# Side-chain replacements in a minibinder against a DUF1934 protein

The target is a DUF1934 domain-containing protein from Legeriomycetaceae.

Target sequence: MENLITVQGMALLEEGESDVVALVFRILGNAKKEYRNGYYVTSESYSVNGKAHVTVQVVRDNQYRMLVIKCIKGVSEIKRGRISLIGYMSEYDYPNGMLICGQYSEFYTLDTKDKNAVPVGGSAFNNSTQISLVVETVARM

Starting binder sequence: MSIEEIKKIQREFAKKQIAIKQKEKAKEGKKINSEDAVQLYDFFEENGVSEDVIEEVLLEFMQ

Modelled complex:
Amino acid sequence: MENLITVQGMALLEEGESDVVALVFRILGNAKKEYRNGYYVTSESYSVNGKAHVTVQVVRDNQYRMLVIKCIKGVSEIKRGRISLIGYMSEYDYPNGMLICGQYSEFYTLDTKDKNAVPVGGSAFNNSTQISLVVETVARM
Amino acid sequence: MSIEEIKKIQREFAKKQIAIKQKEKAKEGKKINSEDAVQLYDFFEENGVSEDVIEEVLLEFMQ
């Protein structure tokens, strides 16, 4: 639980998308979604029109796409981030998706029938007060 | 002009632009991908379309 306290502290202090990536890696570590447990985790960062685009991909056994995470600067970018995440999940067949900034996270699942990403009910979280639920949600994927 | 009338105009503008983009991509045998959707988002925002309208229209299209 020391790591959960540290992750909660980072959620309170996170600014910008690169800081959110650090938070994501702490969440993944606490959820056991890391290299030593058979997971390949990568991050991609690029800029379009002066706005950073940051995704983190989680792949099991070098083969099975499991989770894509869209990192945004803050709550003002939630709507844009949703569009990016939903499109990415459908395009690359990620069964799980997460939209996150320092204060907030929400989760998506890919409907295999029509390949539409839909929100997971009850999985919109305040990272500062509900970080253990965020970690548990990621761990169950 | 009321806020609702403005949003109606914005919705029609956004829907027309999506349709144009779809036709352009279809000529190349392609569909609007995730990057195209984000580029459309940014284009609509630069043209003064409210973010609520942008999200509504793009989500509707992407389903």

All structures and outcomes described here come from computation, not from experiment.

## 1. A37F

A37, in the binder's second helix, only grazes target I83. The binder bearing A37F is predicted to engage the target more tightly than the starting design, and it becomes the baseline, the design on which new variants are built.

F37 still only grazes I83, although binder S34 now rests against target Y88. The larger side chain may adjust how the helix sits, since its own contacts do not explain the gain.

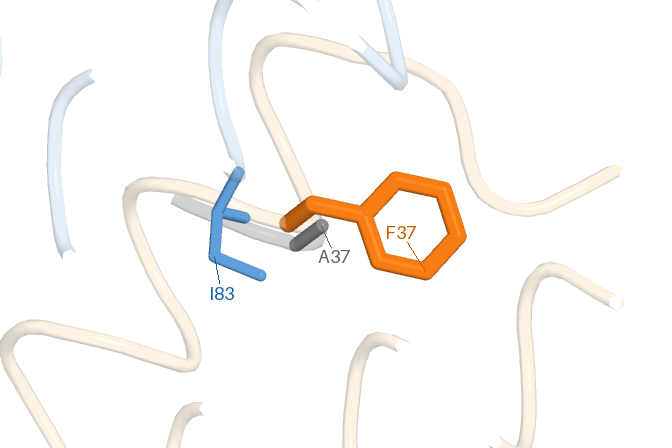
A37F beside target I83, with the old side chain gray, the new one orange and the target residue blue. The close-ups each come from a single predicted structure, whose polar contacts are dashed; the text follows the consensus of the predictions, so the two can differ.

## 2. D52Y

D52, in the binder's third helix, forms a salt bridge with target K79. With D52Y, predicted binding weakens, and the baseline stands.

Y52 finds no lasting contact. Binder E55 pairs with K79 instead, apparently without making up for the lost negative charge.

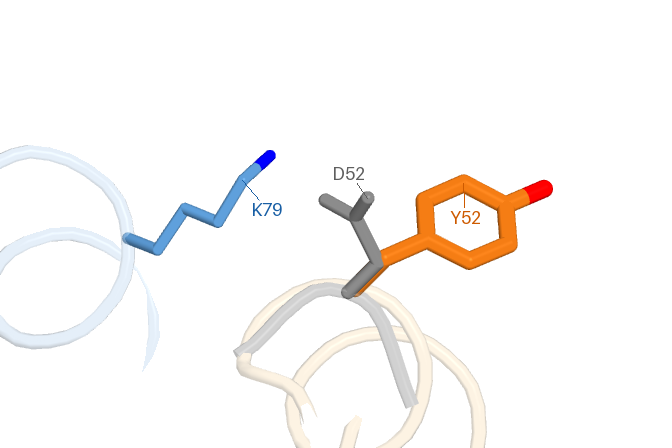
D52Y beside target K79.

## 3. L58K

Binder L58, in the third helix, lies against target I83. On replacement by lysine, modelled binding deteriorates sharply, so leucine stays.

The variant cannot be placed reliably on the target. A likely cause is the cost of burying a charge against the nonpolar I83.

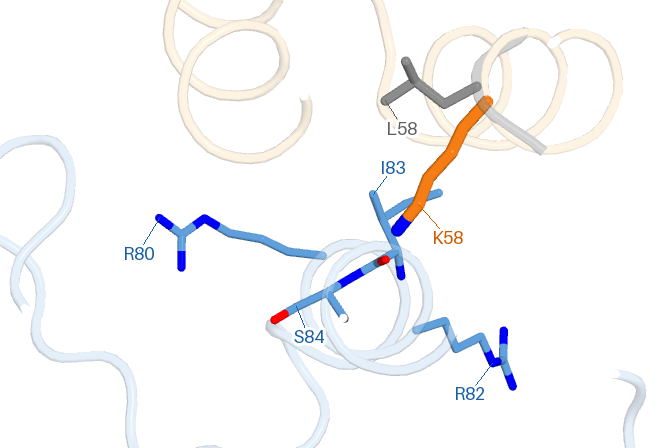
L58K, laid onto the baseline's pose, with target R80, R82, I83 and S84.

## 4. F37Y/Y41V/D42N

In the binder's second helix, F37 grazes target I83, Y41 lies against target K79, R80 and I83, and D42 makes a hydrogen bond to target N49 and a salt bridge to R80. The F37Y/Y41V/D42N variant is expected to bind far less tightly than the baseline and is dropped.

No dependable arrangement of the complex emerges. Losing the ring at 41 or the charge at 42 could be responsible, but the three replacements cannot be separated.

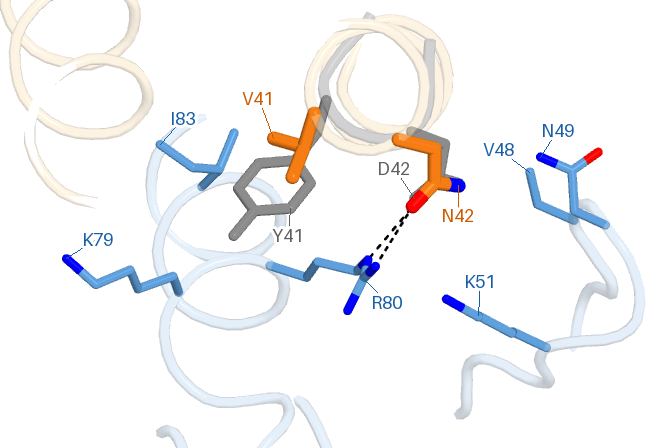
D42N and Y41V with target V48, N49, K51, K79, R80 and I83.

## 5. Y41F/S50D

Binder Y41 contacts target K79, R80 and I83, while S50, in a binder loop, has no regular partner. According to the prediction, Y41F/S50D makes the binder better at holding the target, and both replacements enter the baseline.

F41 keeps the same three neighbors, so that packing does not need the hydroxyl. D50 makes no stable contact, though its charge may suit the target's basic surface from a distance. The contacts do not show which replacement helps.

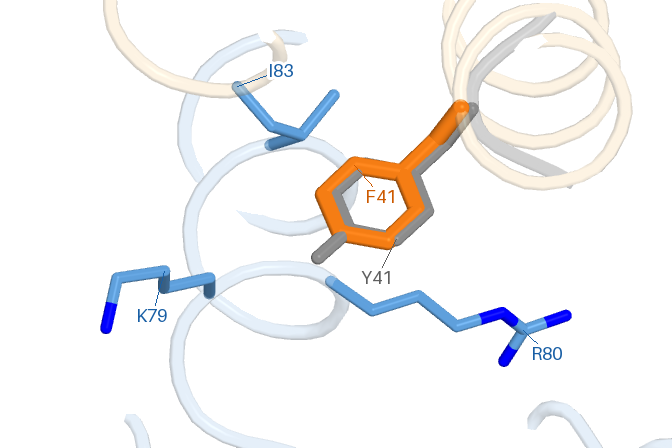
Y41F with target K79, R80 and I83.

## 6. N33S

N33, in the loop before the binder's second helix, brushes target E91. With N33S, the modelled binder performs like the baseline, which is retained.

S33 touches E91 just as lightly, suggesting that neither small polar side chain contributes much.

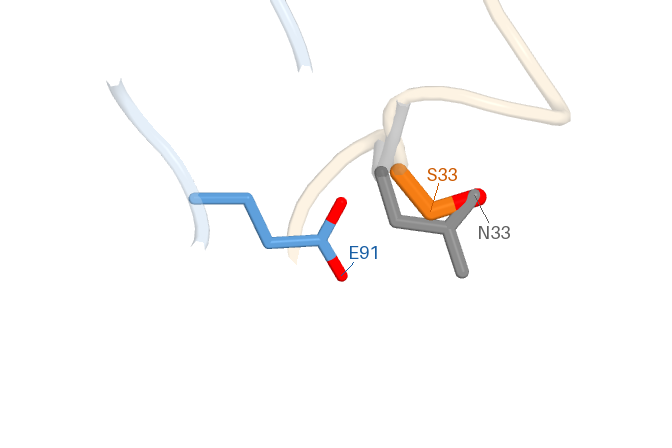
N33S beside target E91.

## 7. I6R/N33S/Q39E

I6, in the binder's first helix, has no persistent target contact. Binder N33 brushes target E91, and Q39, in the second helix, rests on target V48. The binder bearing I6R/N33S/Q39E is predicted to engage the target about as tightly as the baseline and is not carried forward.

Contacts at all three positions are unchanged. Neither new charge finds a salt bridge, which may be why little shifts.

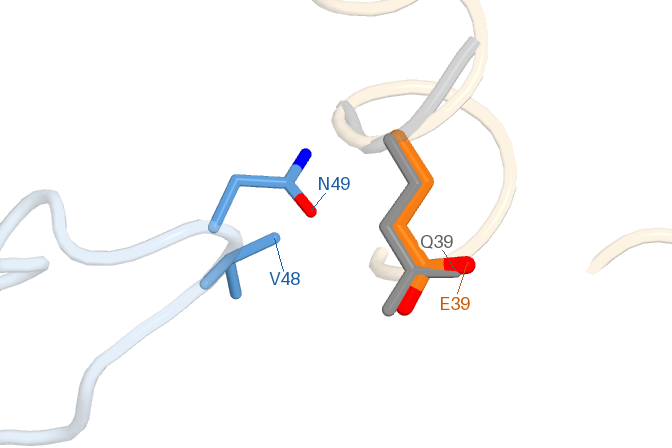
Q39E with target V48 and N49.

## 8. E35D/D36E/F37L

In the binder's second helix, E35 and D36 lack regular target partners, and F37 grazes target I83. With E35D/D36E/F37L, predicted binding improves, and this variant becomes the baseline.

D35 forms a hydrogen bond to target Y46, E36 remains unengaged, and L37 lightly touches target I83 and G87. The shorter acid at 35 or the fit of leucine may help, but no replacement is tested alone.

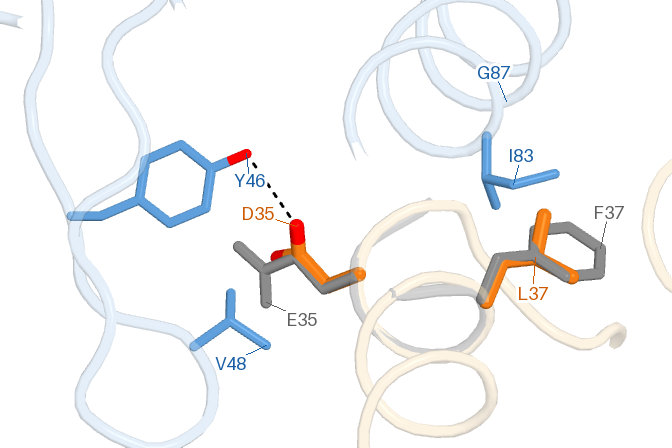
E35D and F37L with target Y46, V48, I83 and G87.

## 9. S2T/F41Y/E45D

S2, near the binder's N terminus, has no lasting target contact. In the second helix, F41 lies against target K79, R80 and I83, and E45 forms a salt bridge with target K51. Under S2T/F41Y/E45D, computed binding is essentially unchanged, and the baseline stays.

T2 remains unengaged, Y41 keeps the ring's contacts, and the shorter D45 loses the bridge. That bridge may be dispensable because binder D42 also pairs with K51, and either ring appears acceptable at 41.

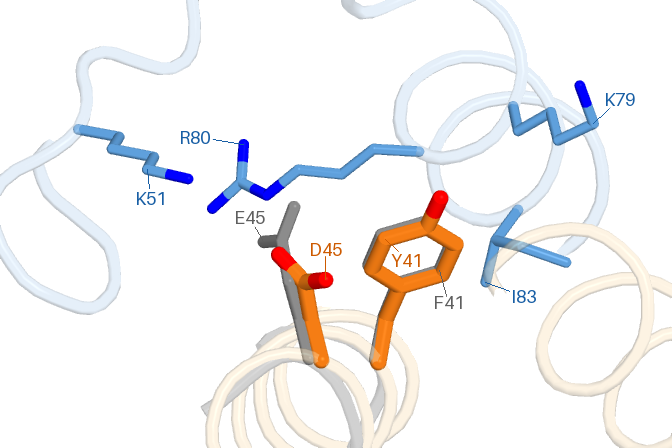
F41Y and E45D with target K51, K79, R80 and I83.

## 10. D35I/L59F

Binder D35 hydrogen-bonds to target Y46, and L59, in the third helix, rests on target I83. With D35I/L59F, the modelled binder falls far short of the baseline and is set aside.

I35 only skims target Y46 and V48, and F59 meets target I86 in place of I83. Binder V38 loses contact with target H53, while binder E45 gains a salt bridge to target R80. The bulkier ring, the lost hydrogen bond or both may unsettle the fit of the helices.

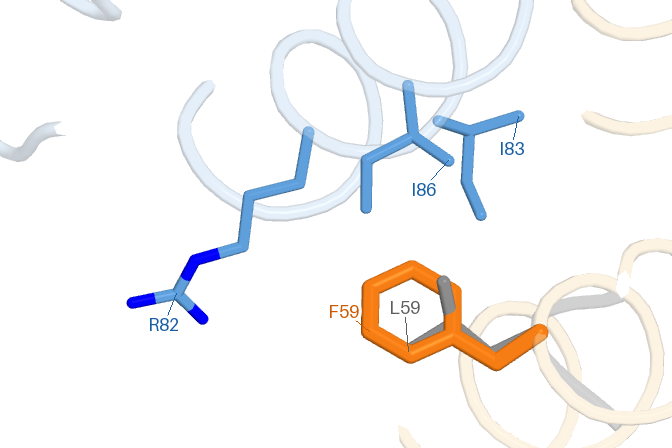
L59F with target R82, I83 and I86.

## 11. F41I/M62F/Q63N

Binder F41 contacts target K79, R80 and I83. M62, in the third helix, covers target I83 and I86, and the terminal Q63 brushes target N116. The binder bearing F41I/M62F/Q63N is predicted to engage the target far less tightly than the baseline, which remains.

No reliable binding geometry is found. Two side chains around I83 change shape at once, so being hydrophobic is probably not enough here, though no single replacement can be blamed.

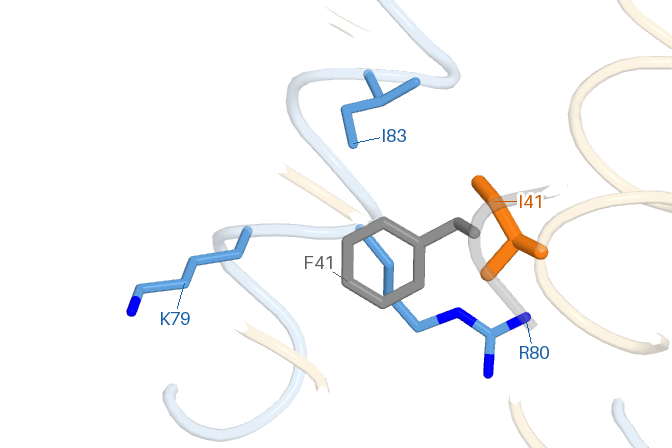
F41I with target K79, R80 and I83.

## 12. E55K

E55, in the binder's third helix, leans on target K79 and forms a salt bridge with target R82. With E55K, predicted binding is greatly weakened, and the baseline keeps glutamate.

The variant has no well-defined position on the target. Reversing the charge presumably turns attraction to these two basic residues into repulsion.

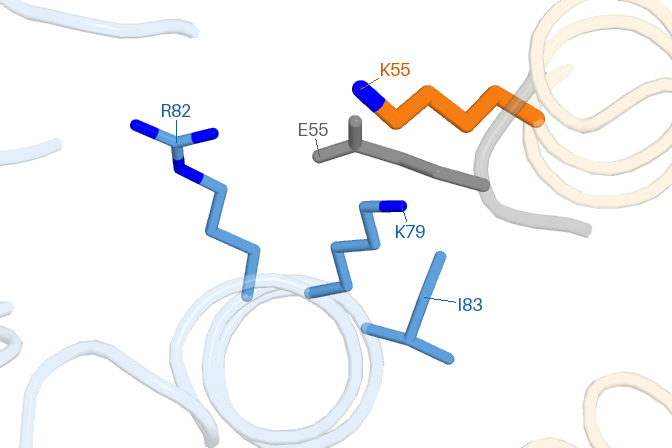
E55K with target K79, R82 and I83.

## 13. V38N/D42T

In the binder's second helix, V38 nestles among target V48, H53, R80 and S84. Binder D42 hydrogen-bonds to target N49 and forms salt bridges with target K51 and R80. Under V38N/D42T, computed binding deteriorates, and neither replacement is kept.

N38 trades its packing for a backbone hydrogen bond with R80. T42 touches N49 and hydrogen-bonds to R80, which also gains a salt bridge from binder E45. These polar contacts seem not to repay the lost nonpolar fit and two salt bridges.

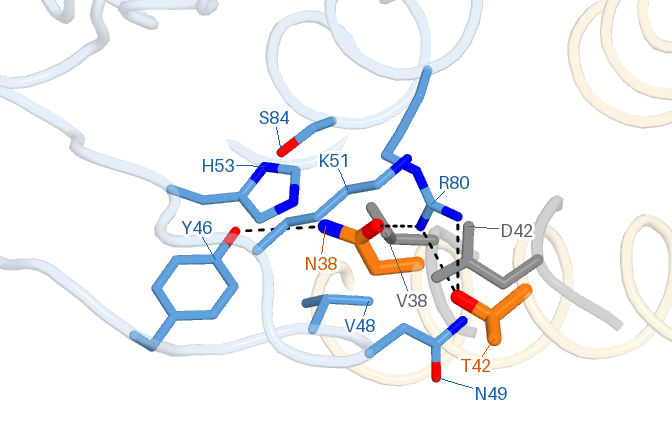
V38N and D42T with target Y46, V48, N49, K51, H53, R80 and S84.

## 14. E55Q

Binder E55 pairs with target R82 and leans on target K79. The E55Q variant is expected to bind about as tightly as the baseline, which is left as it is.

Q55 keeps the K79 contact and reaches R82 through a hydrogen bond. Taken with E55K, this suggests that a neutral side chain of similar length suffices, whereas a positive one is costly.

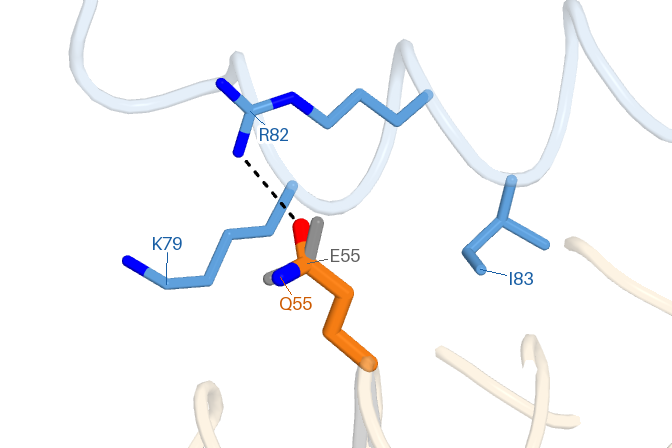
E55Q with target K79, R82 and I83.

## 15. N33R/E55D/M62F

Binder N33 brushes target E91, E55 engages target K79 and R82, and M62 covers target I83 and I86. According to the prediction, N33R/E55D/M62F makes the binder much worse at holding the target, and it is discarded.

The complex is too uncertain for contacts to be read. Aspartate may be too short to reach R82, or phenylalanine too rigid to replace methionine. Both variants containing M62F fare badly, but neither isolates it.

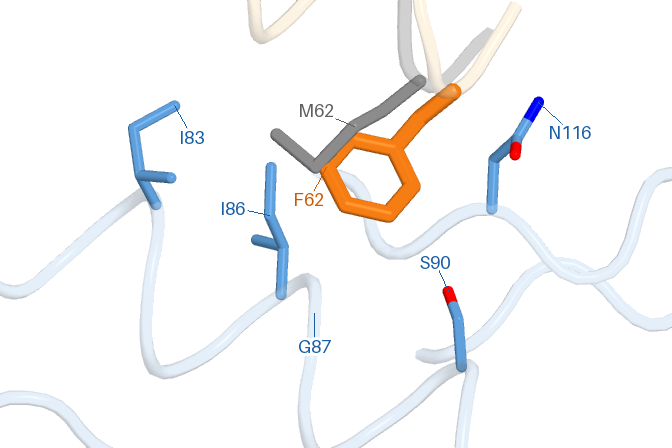
M62F with target I83, I86, G87, S90 and N116.

## 16. N33M/S34Y

Binder N33 brushes target E91. S34, at the start of the binder's second helix, sits against target G87 and hydrogen-bonds to E91 through both backbone and side chain. With N33M/S34Y, the modelled binder underperforms the baseline and is not adopted.

M33 lies against E91, and Y34 spreads over target G87, Y88, E91 and Y92, keeping only the backbone hydrogen bond. The broader contact may not compensate for losing serine's compact fit and side-chain bond.

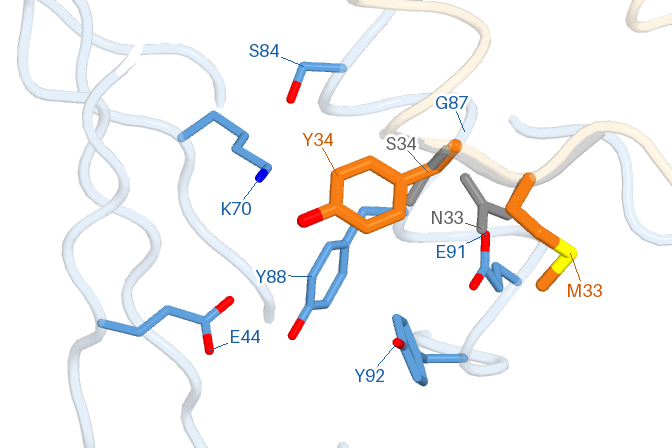
S34Y and N33M with target residues including G87, Y88, E91 and Y92.

## 17. D35E/E51V

Binder D35 hydrogen-bonds to target Y46, and E51, in the third helix, skims target S76 and K79. The binder bearing D35E/E51V is predicted to engage the target about as tightly as the baseline, which is retained.

E35 gives up the hydrogen bond and rests on target V48. V51 settles against K79, which gains a salt bridge from binder E55. Either the bond to Y46 matters little or the new contacts offset its loss.

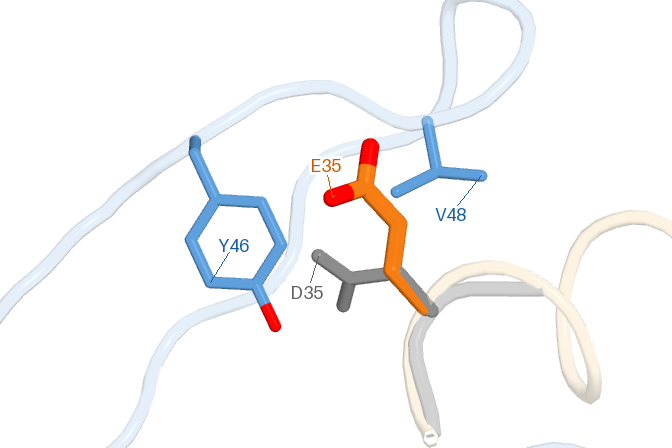
D35E with target Y46 and V48.

## What the predictions favor

The best design is variant 8, which differs from the start by E35D/D36E/A37L/Y41F/S50D. Its predicted binding is far better than that of the starting design, and its interface is modelled with confidence.

Final binder sequence: MSIEEIKKIQREFAKKQIAIKQKEKAKEGKKINSDELVQLFDFFEENGVDEDVIEEVLLEFMQ

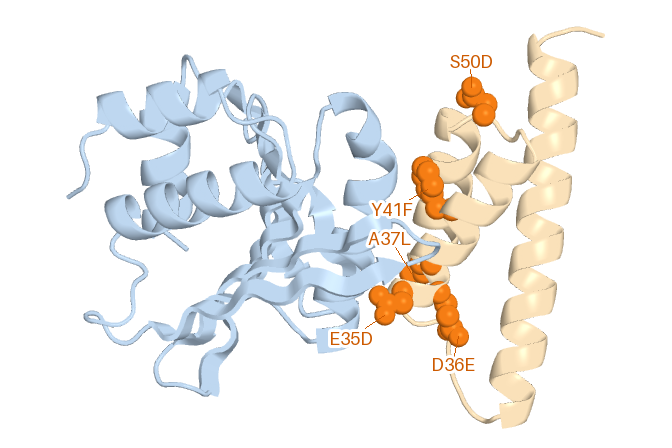
The final complex, with the target pale blue, the binder pale orange and the side chains that differ from the start as orange spheres.

The predictions favor a closely fitted nonpolar cluster around target I83, supplied by the binder's second and third helices: phenylalanine or tyrosine at 41, leucines at 58 and 59, and methionine at 62. Binder V38 extends the packing toward target V48 and H53, and a nonpolar residue larger than alanine appears to suit position 37.

Around this cluster, they favor acidic or polar partners for the target's basic residues: binder D42 for target K51 and R80, D52 for target K79, and glutamate or glutamine at 55 for target R82. A small hydrogen-bonding residue, serine, suits binder position 34 opposite target E91. The polar contacts of binder D35 and E45 seem more negotiable.

The clearest changes to avoid are lysine at binder position 55 or 58 and tyrosine in place of D52. Variants that remove the ring at 41, put phenylalanine at 59 or 62, enlarge 34, or make 38 polar while neutralizing 42 are also predicted to bind less well, although that evidence comes only from combined replacements.